# A minibinder against a Caulobacter carboxymuconolactone decarboxylase family protein

A tyrosine stood in a loop of the target, offering both an aromatic ring for packing and nearby backbone groups for hydrogen bonds. The target was a carboxymuconolactone decarboxylase family protein from Caulobacter, possibly a single domain of it, and the binder was a helical miniprotein of 65 residues.

Target sequence: MEFSLHNWTTAPADSRAALKRVGEELGYVPALLAQMAESPPVLEAYGTLSAIFRRSSLTPIEQQIVLLAVSVENASHYCTPAHAIRARAASLDEAAVTAIRRGRPLPDARQEALRRLTVQMVRKHGTVSESELDAFVTAGFTRANILEIILAVGLKTLSNYVAFVAKTPLDPPMVAEAFAAGRPCA

Starting binder: SKILTKEEIKKIAYENTKELAEEYNIDIDSEEFKKMYDYILKMYEKRGGQDNFSVEKFKKYLEKI

All structures and outcomes here were computed, and no affinity was measured. A script chose the mutations, all in the binder, and each candidate was compared with the template, the best design up to that point.

## Helix 1 and the arginine of helix 2

The first candidate carried p.Tyr24His + p.Arg47His. Binder Tyr24 had packed against target Ala176, Glu177 and Ala180, hydrogen bonding to the glutamate, while Arg47 touched target Leu5 and bonded to the Val29 backbone. It scored below the template. His47 kept that backbone bond, but His24 lost Glu177. The shorter reach of either histidine may have been responsible.

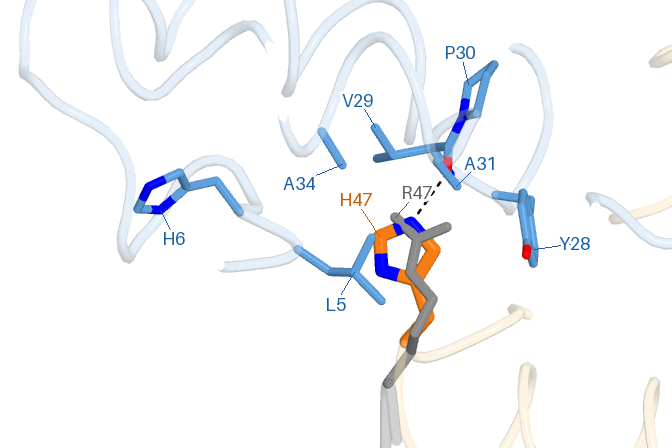
The p.Arg47His site near target Leu5, Tyr28 and Val29, with the old side chain gray, the new one orange and target residues blue. Each close-up shows one of several predicted models, with close polar atoms joined by dashes; some don't hold up in repeat predictions, and the text doesn't count them.

Alone, p.Tyr24Phe removed the hydroxyl that bonded to target Glu177. The result was about level with the template, which was retained. Phe24 kept the packing and added target Ile85, suggesting that the hydrogen bond was dispensable.

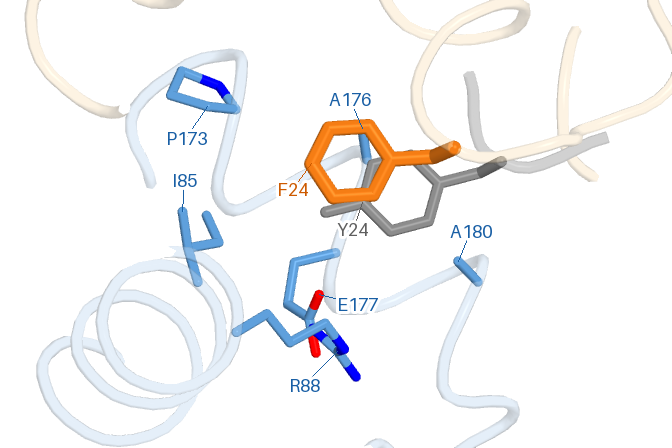
The p.Tyr24Phe site with target Ile85, Ala176, Glu177 and Ala180.

## Helix 3 and the surface around target Leu26

In p.Tyr61Phe + p.Leu62Ala, the tyrosine had rested on target Glu25 and Leu26, and the leucine on Ile85 and Ala89. This pair scored below the template. Phe61 held only Leu26 and Ala62 merely grazed Ala89, so lost packing was the likely cost.

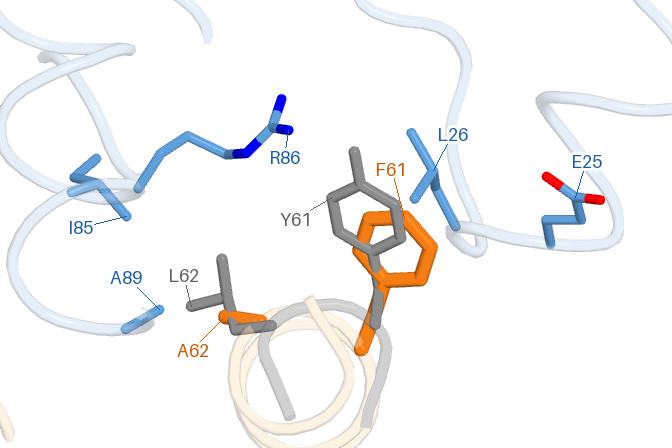
The p.Tyr61Phe and p.Leu62Ala sites with target Glu25, Leu26, Ile85 and Ala89.

Next, p.Arg47Tyr + p.Tyr61Trp replaced the binder's contacts with target Leu5 and Val29 and with Glu25 and Leu26, respectively. The candidate came in below the template. Tyr47 packed on target Leu5 and Pro169, and Trp61 on Leu26 and Arg86, but these contacts apparently did not repay the lost bond to Val29.

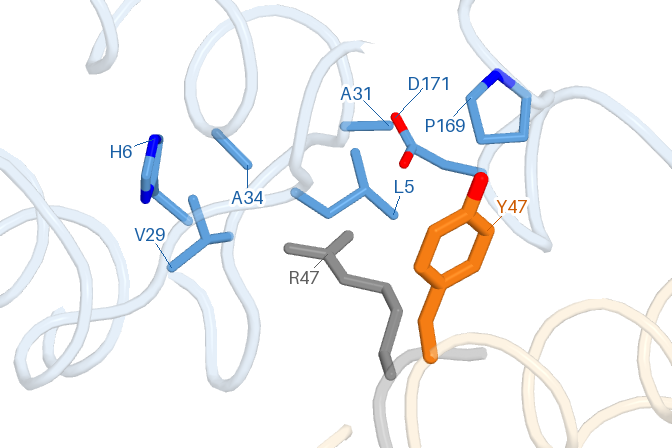
The p.Arg47Tyr site with target Leu5, Val29, Pro169 and Asp171.

With p.Tyr61Gly, the side chain lying on target Glu25 and Leu26 was removed altogether. The candidate scored far above the template and replaced it. Gly61 only brushed the target, but the binder shifted. Its Phe53 gave up packing on target Tyr28, Pro172 and Pro173, while its Phe58 gained a backbone hydrogen bond to Tyr28 and packing on Asp171 and Pro172. The bulky ring had probably kept helix 3 from settling into this position.

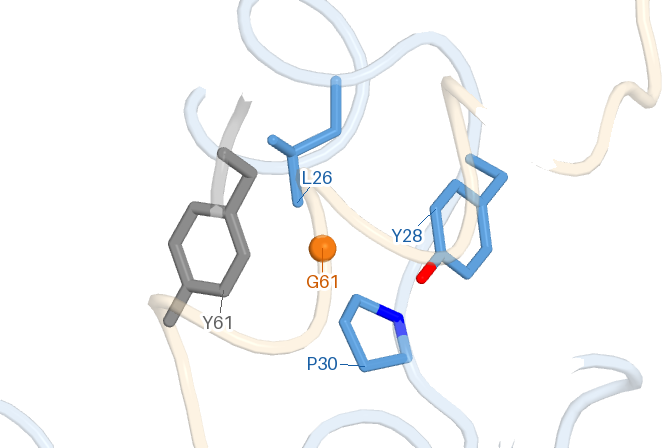
The p.Tyr61Gly site with target Leu26, Tyr28 and Pro30, the old binder laid onto the new pose.

Binder Glu63, changed by p.Glu63Leu, had made only glancing contact with target Arg54 and Arg86. The mutant fell far below the new template. Leu63 reached target Ala89, but binder Phe58 lost its bond to Tyr28. A negative charge near two arginines may have helped even without a salt bridge.

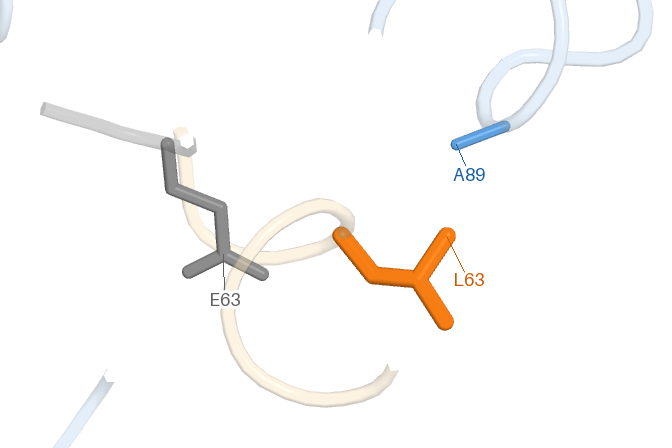
The p.Glu63Leu site with target Ala89, the old binder laid onto the new pose.

## Helices 2 and 3 across the site

Three conservative mutations came together in p.Glu32Asp + p.Ile40Leu + p.Lys60Arg. Glu32 had formed a salt bridge with target Arg183, Ile40 had packed on Pro172 and Val175, and Lys60 on Leu26. Together they scored far below the template. Asp32 and Leu40 kept those partners and Arg60 loosened from Leu26, changes too modest to explain the drop.

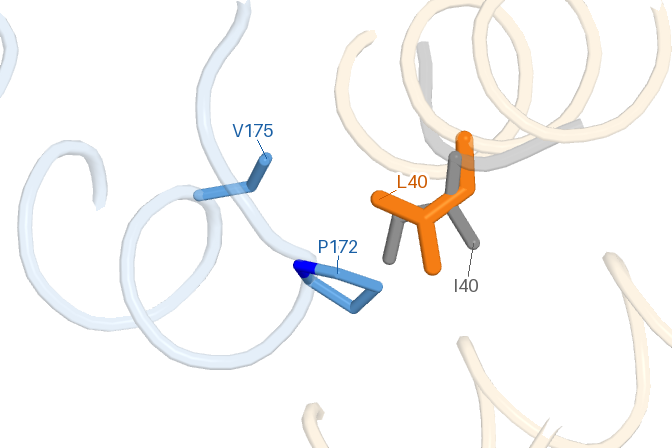
The p.Ile40Leu site with target Pro172 and Val175.

The combination p.Glu32Asp + p.Gly61Phe altered the same salt bridge and the glycine that skimmed target Leu26, Tyr28 and Pro30. It landed far below the template. The bridge survived and Phe61 packed on target Leu26 and Arg86, but the binder moved and its Phe58 lost the Tyr28 bond. Renewed bulk at position 61 was the likelier cause.

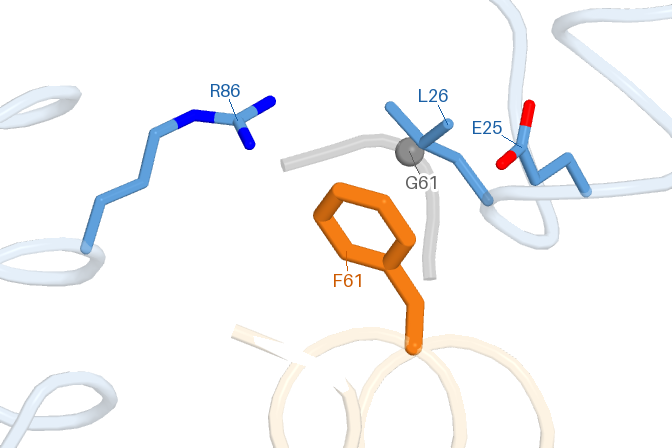
The p.Gly61Phe site with target Glu25, Leu26 and Arg86, the old binder laid onto the new pose.

A charge reversal, p.Lys57Glu, affected a lysine lying against target Tyr28. The score was below the template's. Glu57 scarcely reached the ring, and binder Tyr44 left target Pro172. Lysine's longer hydrocarbon stem probably suited the aromatic surface better.

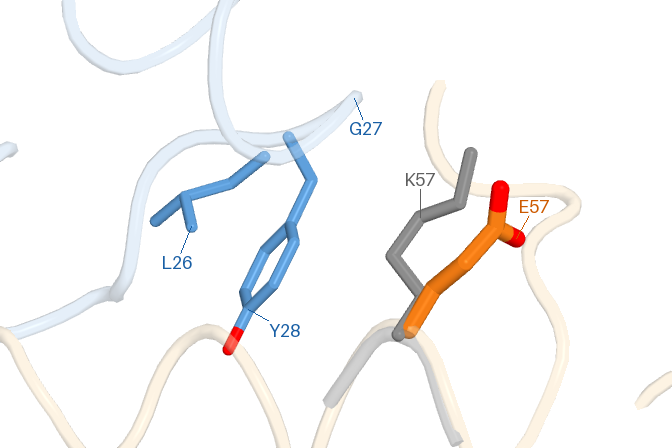
The p.Lys57Glu site with target Leu26, Gly27 and Tyr28.

In p.Gly61Trp + p.Lys64Tyr, rings replaced the glycine beside target Leu26 and a lysine salt-bridged to Glu25. This candidate scored far below the template. Trp61 packed on target Leu26, Pro30 and Leu33, and Tyr64 bonded to Glu25, yet binder Phe58 again lost its Tyr28 bond, consistent with crowding at position 61.

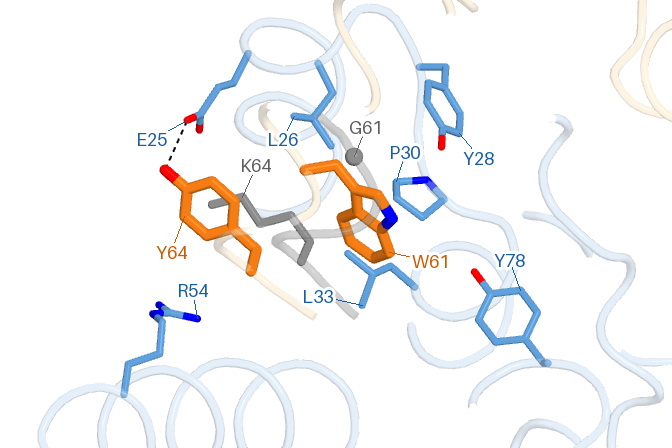
The p.Gly61Trp and p.Lys64Tyr sites with target Glu25, Leu26, Pro30 and Leu33.

Two acids were exchanged in p.Glu32Ala + p.Glu63Lys, the first paired with target Arg183 and the second near Arg54 and Arg86. The outcome lay far below the template. The salt bridge vanished, Lys63 found no stable partner and the pose shifted. Either change could have weakened the modelled attraction to the target's arginines.

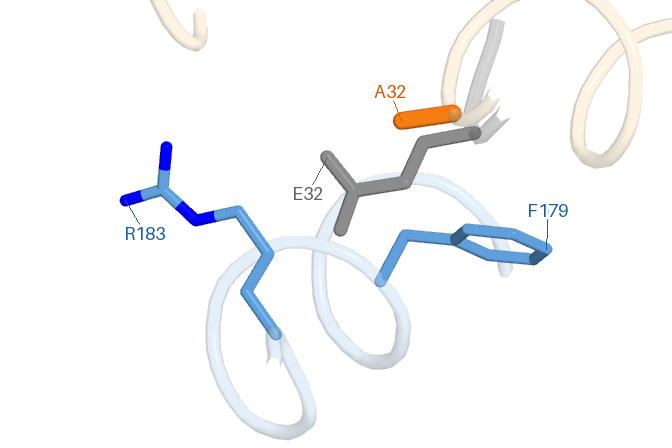
The p.Glu32Ala site with target Phe179 and Arg183.

Binder Met36 had nestled against target Val175, Ala176 and Phe179 before p.Met36Phe, which scored far below the template. Phe36 touched the same three residues, but binder Ile40 lost Val175. A rigid ring may have displaced a neighbor that flexible methionine accommodated.

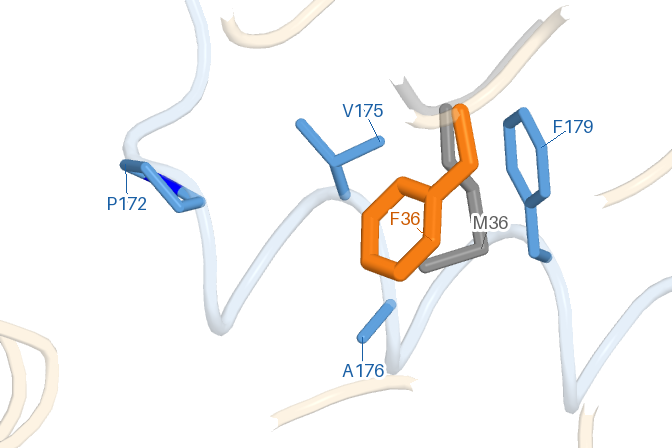
The p.Met36Phe site with target Pro172, Val175, Ala176 and Phe179.

The triple p.Tyr24Lys + p.Glu63Gln + p.Ile65Gln changed the ring on target Ala176, Glu177 and Ala180, the acid near Arg54 and Arg86, and an isoleucine now packed among Leu32, Tyr78 and Ala82. It finished far below the template. Lys24 paired with target Glu177 but approached the like-charged Arg88, Gln63 had no lasting contact, and Gln65 left the hydrophobic patch for Arg86. Any of these could have driven the accompanying shift in pose.

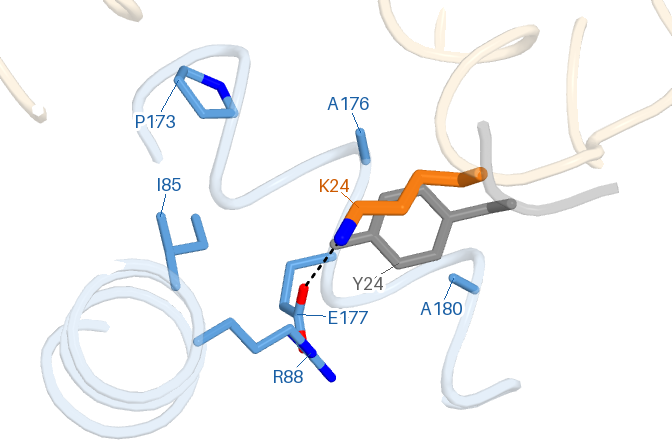
The p.Tyr24Lys site with target Arg88, Ala176, Glu177 and Ala180.

## Helix 3 and the loop before it

The single mutation p.Lys59Phe replaced a lysine packed on target Pro173. It scored far below the template. Phe59 found no steady partner, and the binder shifted, breaking the bond from its Phe58 to target Tyr28. The ring apparently could not settle in this setting.

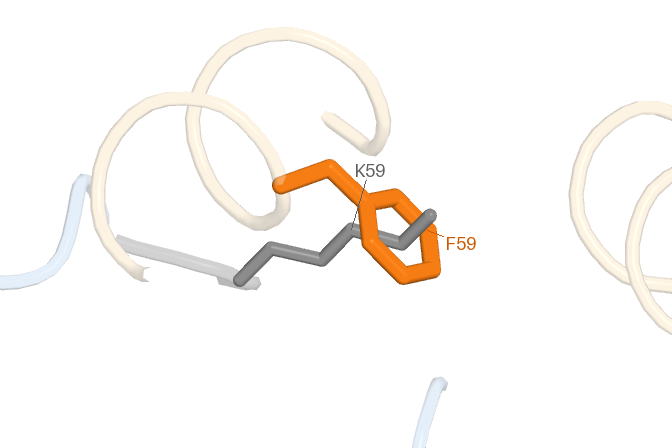
The p.Lys59Phe site, the old binder laid onto the new pose, with no target residue close enough to be drawn.

That mutation recurred in p.Phe53Tyr + p.Lys59Phe + p.Lys64Tyr. Phe53 had grazed target Tyr28, Lys59 had lain on Pro173, and Lys64 had paired with Glu25. The candidate scored above the template and was carried forward. Tyr53 made no stable contact, but Phe59 now packed on target Ile85 and Pro173, and Tyr64 covered Val22, Leu26 and Leu33 while bonding to Glu25. Binder Asp51 and Asn52 also engaged target Tyr28 and Gly27, respectively. The rings' value seemed to depend on their companions, and none could be credited alone.

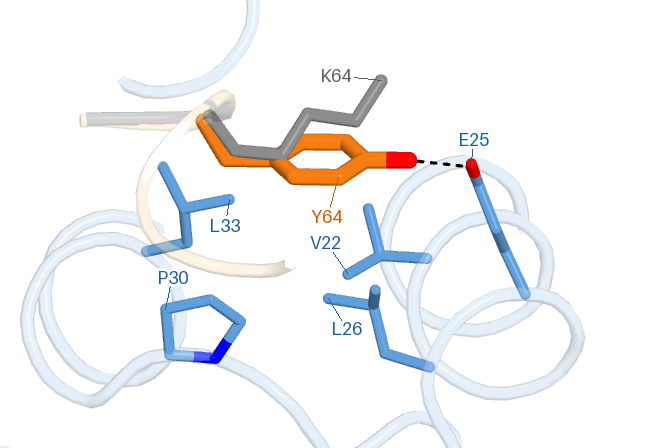
The p.Lys64Tyr site with target Val22, Glu25, Leu26 and Leu33.

## The end of helix 2 and the adjoining loop

In p.Lys46Arg + p.Lys60Glu, the first lysine had touched target Leu5, and the second had packed on Leu26 and formed a salt bridge with Glu25. Scoring above the template, this pair became the new one. Arg46 kept Leu5 and added a hydrogen bond to the target's Phe3 backbone, while Glu60 lost the bridge. The new bond may have outweighed that loss, though neither mutation was tested alone.

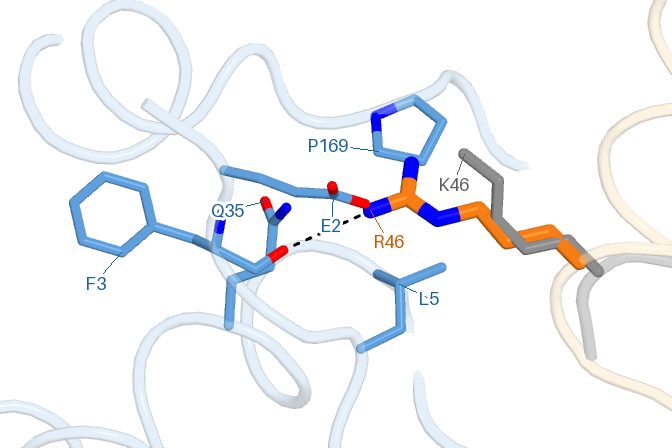
The p.Lys46Arg site with target Phe3 and Leu5.

Binder Asn52 had packed on target Gly27 and bonded to it backbone to backbone. With p.Asn52Ser the score was essentially level, and the template stayed. Ser52 kept both contacts, as might be expected of an interaction made through the main chain.

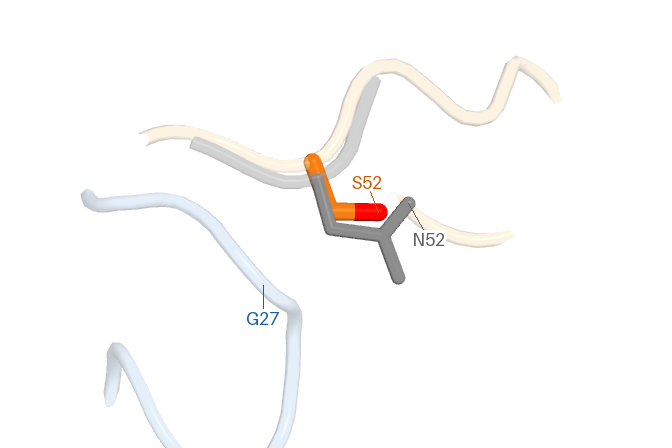
The p.Asn52Ser site with target Gly27.

In p.Arg47Gln + p.Asp51Ala, the arginine had bonded to the target's Val29 backbone and paired with Asp171, and the aspartate had packed on Tyr28. The candidate dropped far below the template. Gln47 held no steady contact, Ala51 hardly reached the loop, and binder Arg46 lost its bond to target Phe3. A linked set of polar contacts had probably come apart.

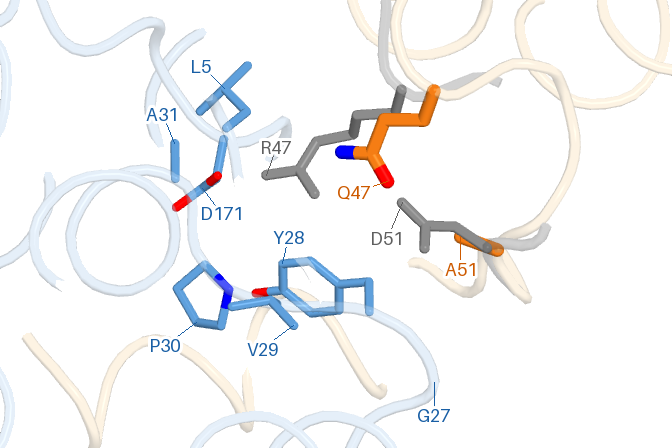
The p.Arg47Gln and p.Asp51Ala sites with target Tyr28, Val29 and Asp171.

## The whole interface

The best design carried p.Lys46Arg + p.Phe53Tyr + p.Lys59Phe + p.Lys60Glu + p.Tyr61Gly + p.Lys64Tyr. It scored far above the starting binder, and its interface was predicted with confidence.

Final binder: SKILTKEEIKKIAYENTKELAEEYNIDIDSEEFKKMYDYILKMYERRGGQDNYSVEKFFEGLEYI

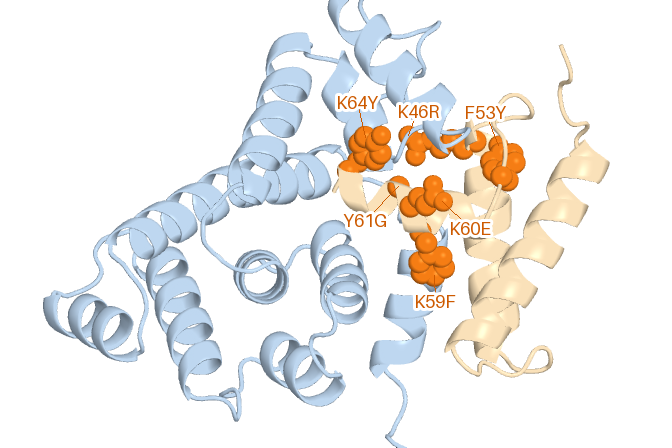
The final complex, with the target pale blue, the binder pale orange and side chains that differ from the start as orange spheres.

The predictions favored glycine at binder position 61, apparently letting Phe58 bond to target Tyr28 and pack on Pro172 and Pro173. Every candidate that broke this bond scored far below its template. Around it, the preferred design placed Phe59, Leu62, Tyr64 and Ile65 on largely hydrophobic surfaces, although Phe59 and Tyr64 were favored only when introduced together with Tyr53.

Along the target helix bearing Val175, Ala176 and Phe179, the models favored a flexible binder Met36 beside Ile40, and either tyrosine or phenylalanine at position 24. At the polar edges they favored binder arginines at 46 and 47 reaching the target backbone, lysine at 57, and glutamates at 32 and 63 near target arginines, with much of that evidence coming from combined mutations. They argued against rings at binder positions 36 and 61, an acid at 57, and giving up the charge at 47 or 63.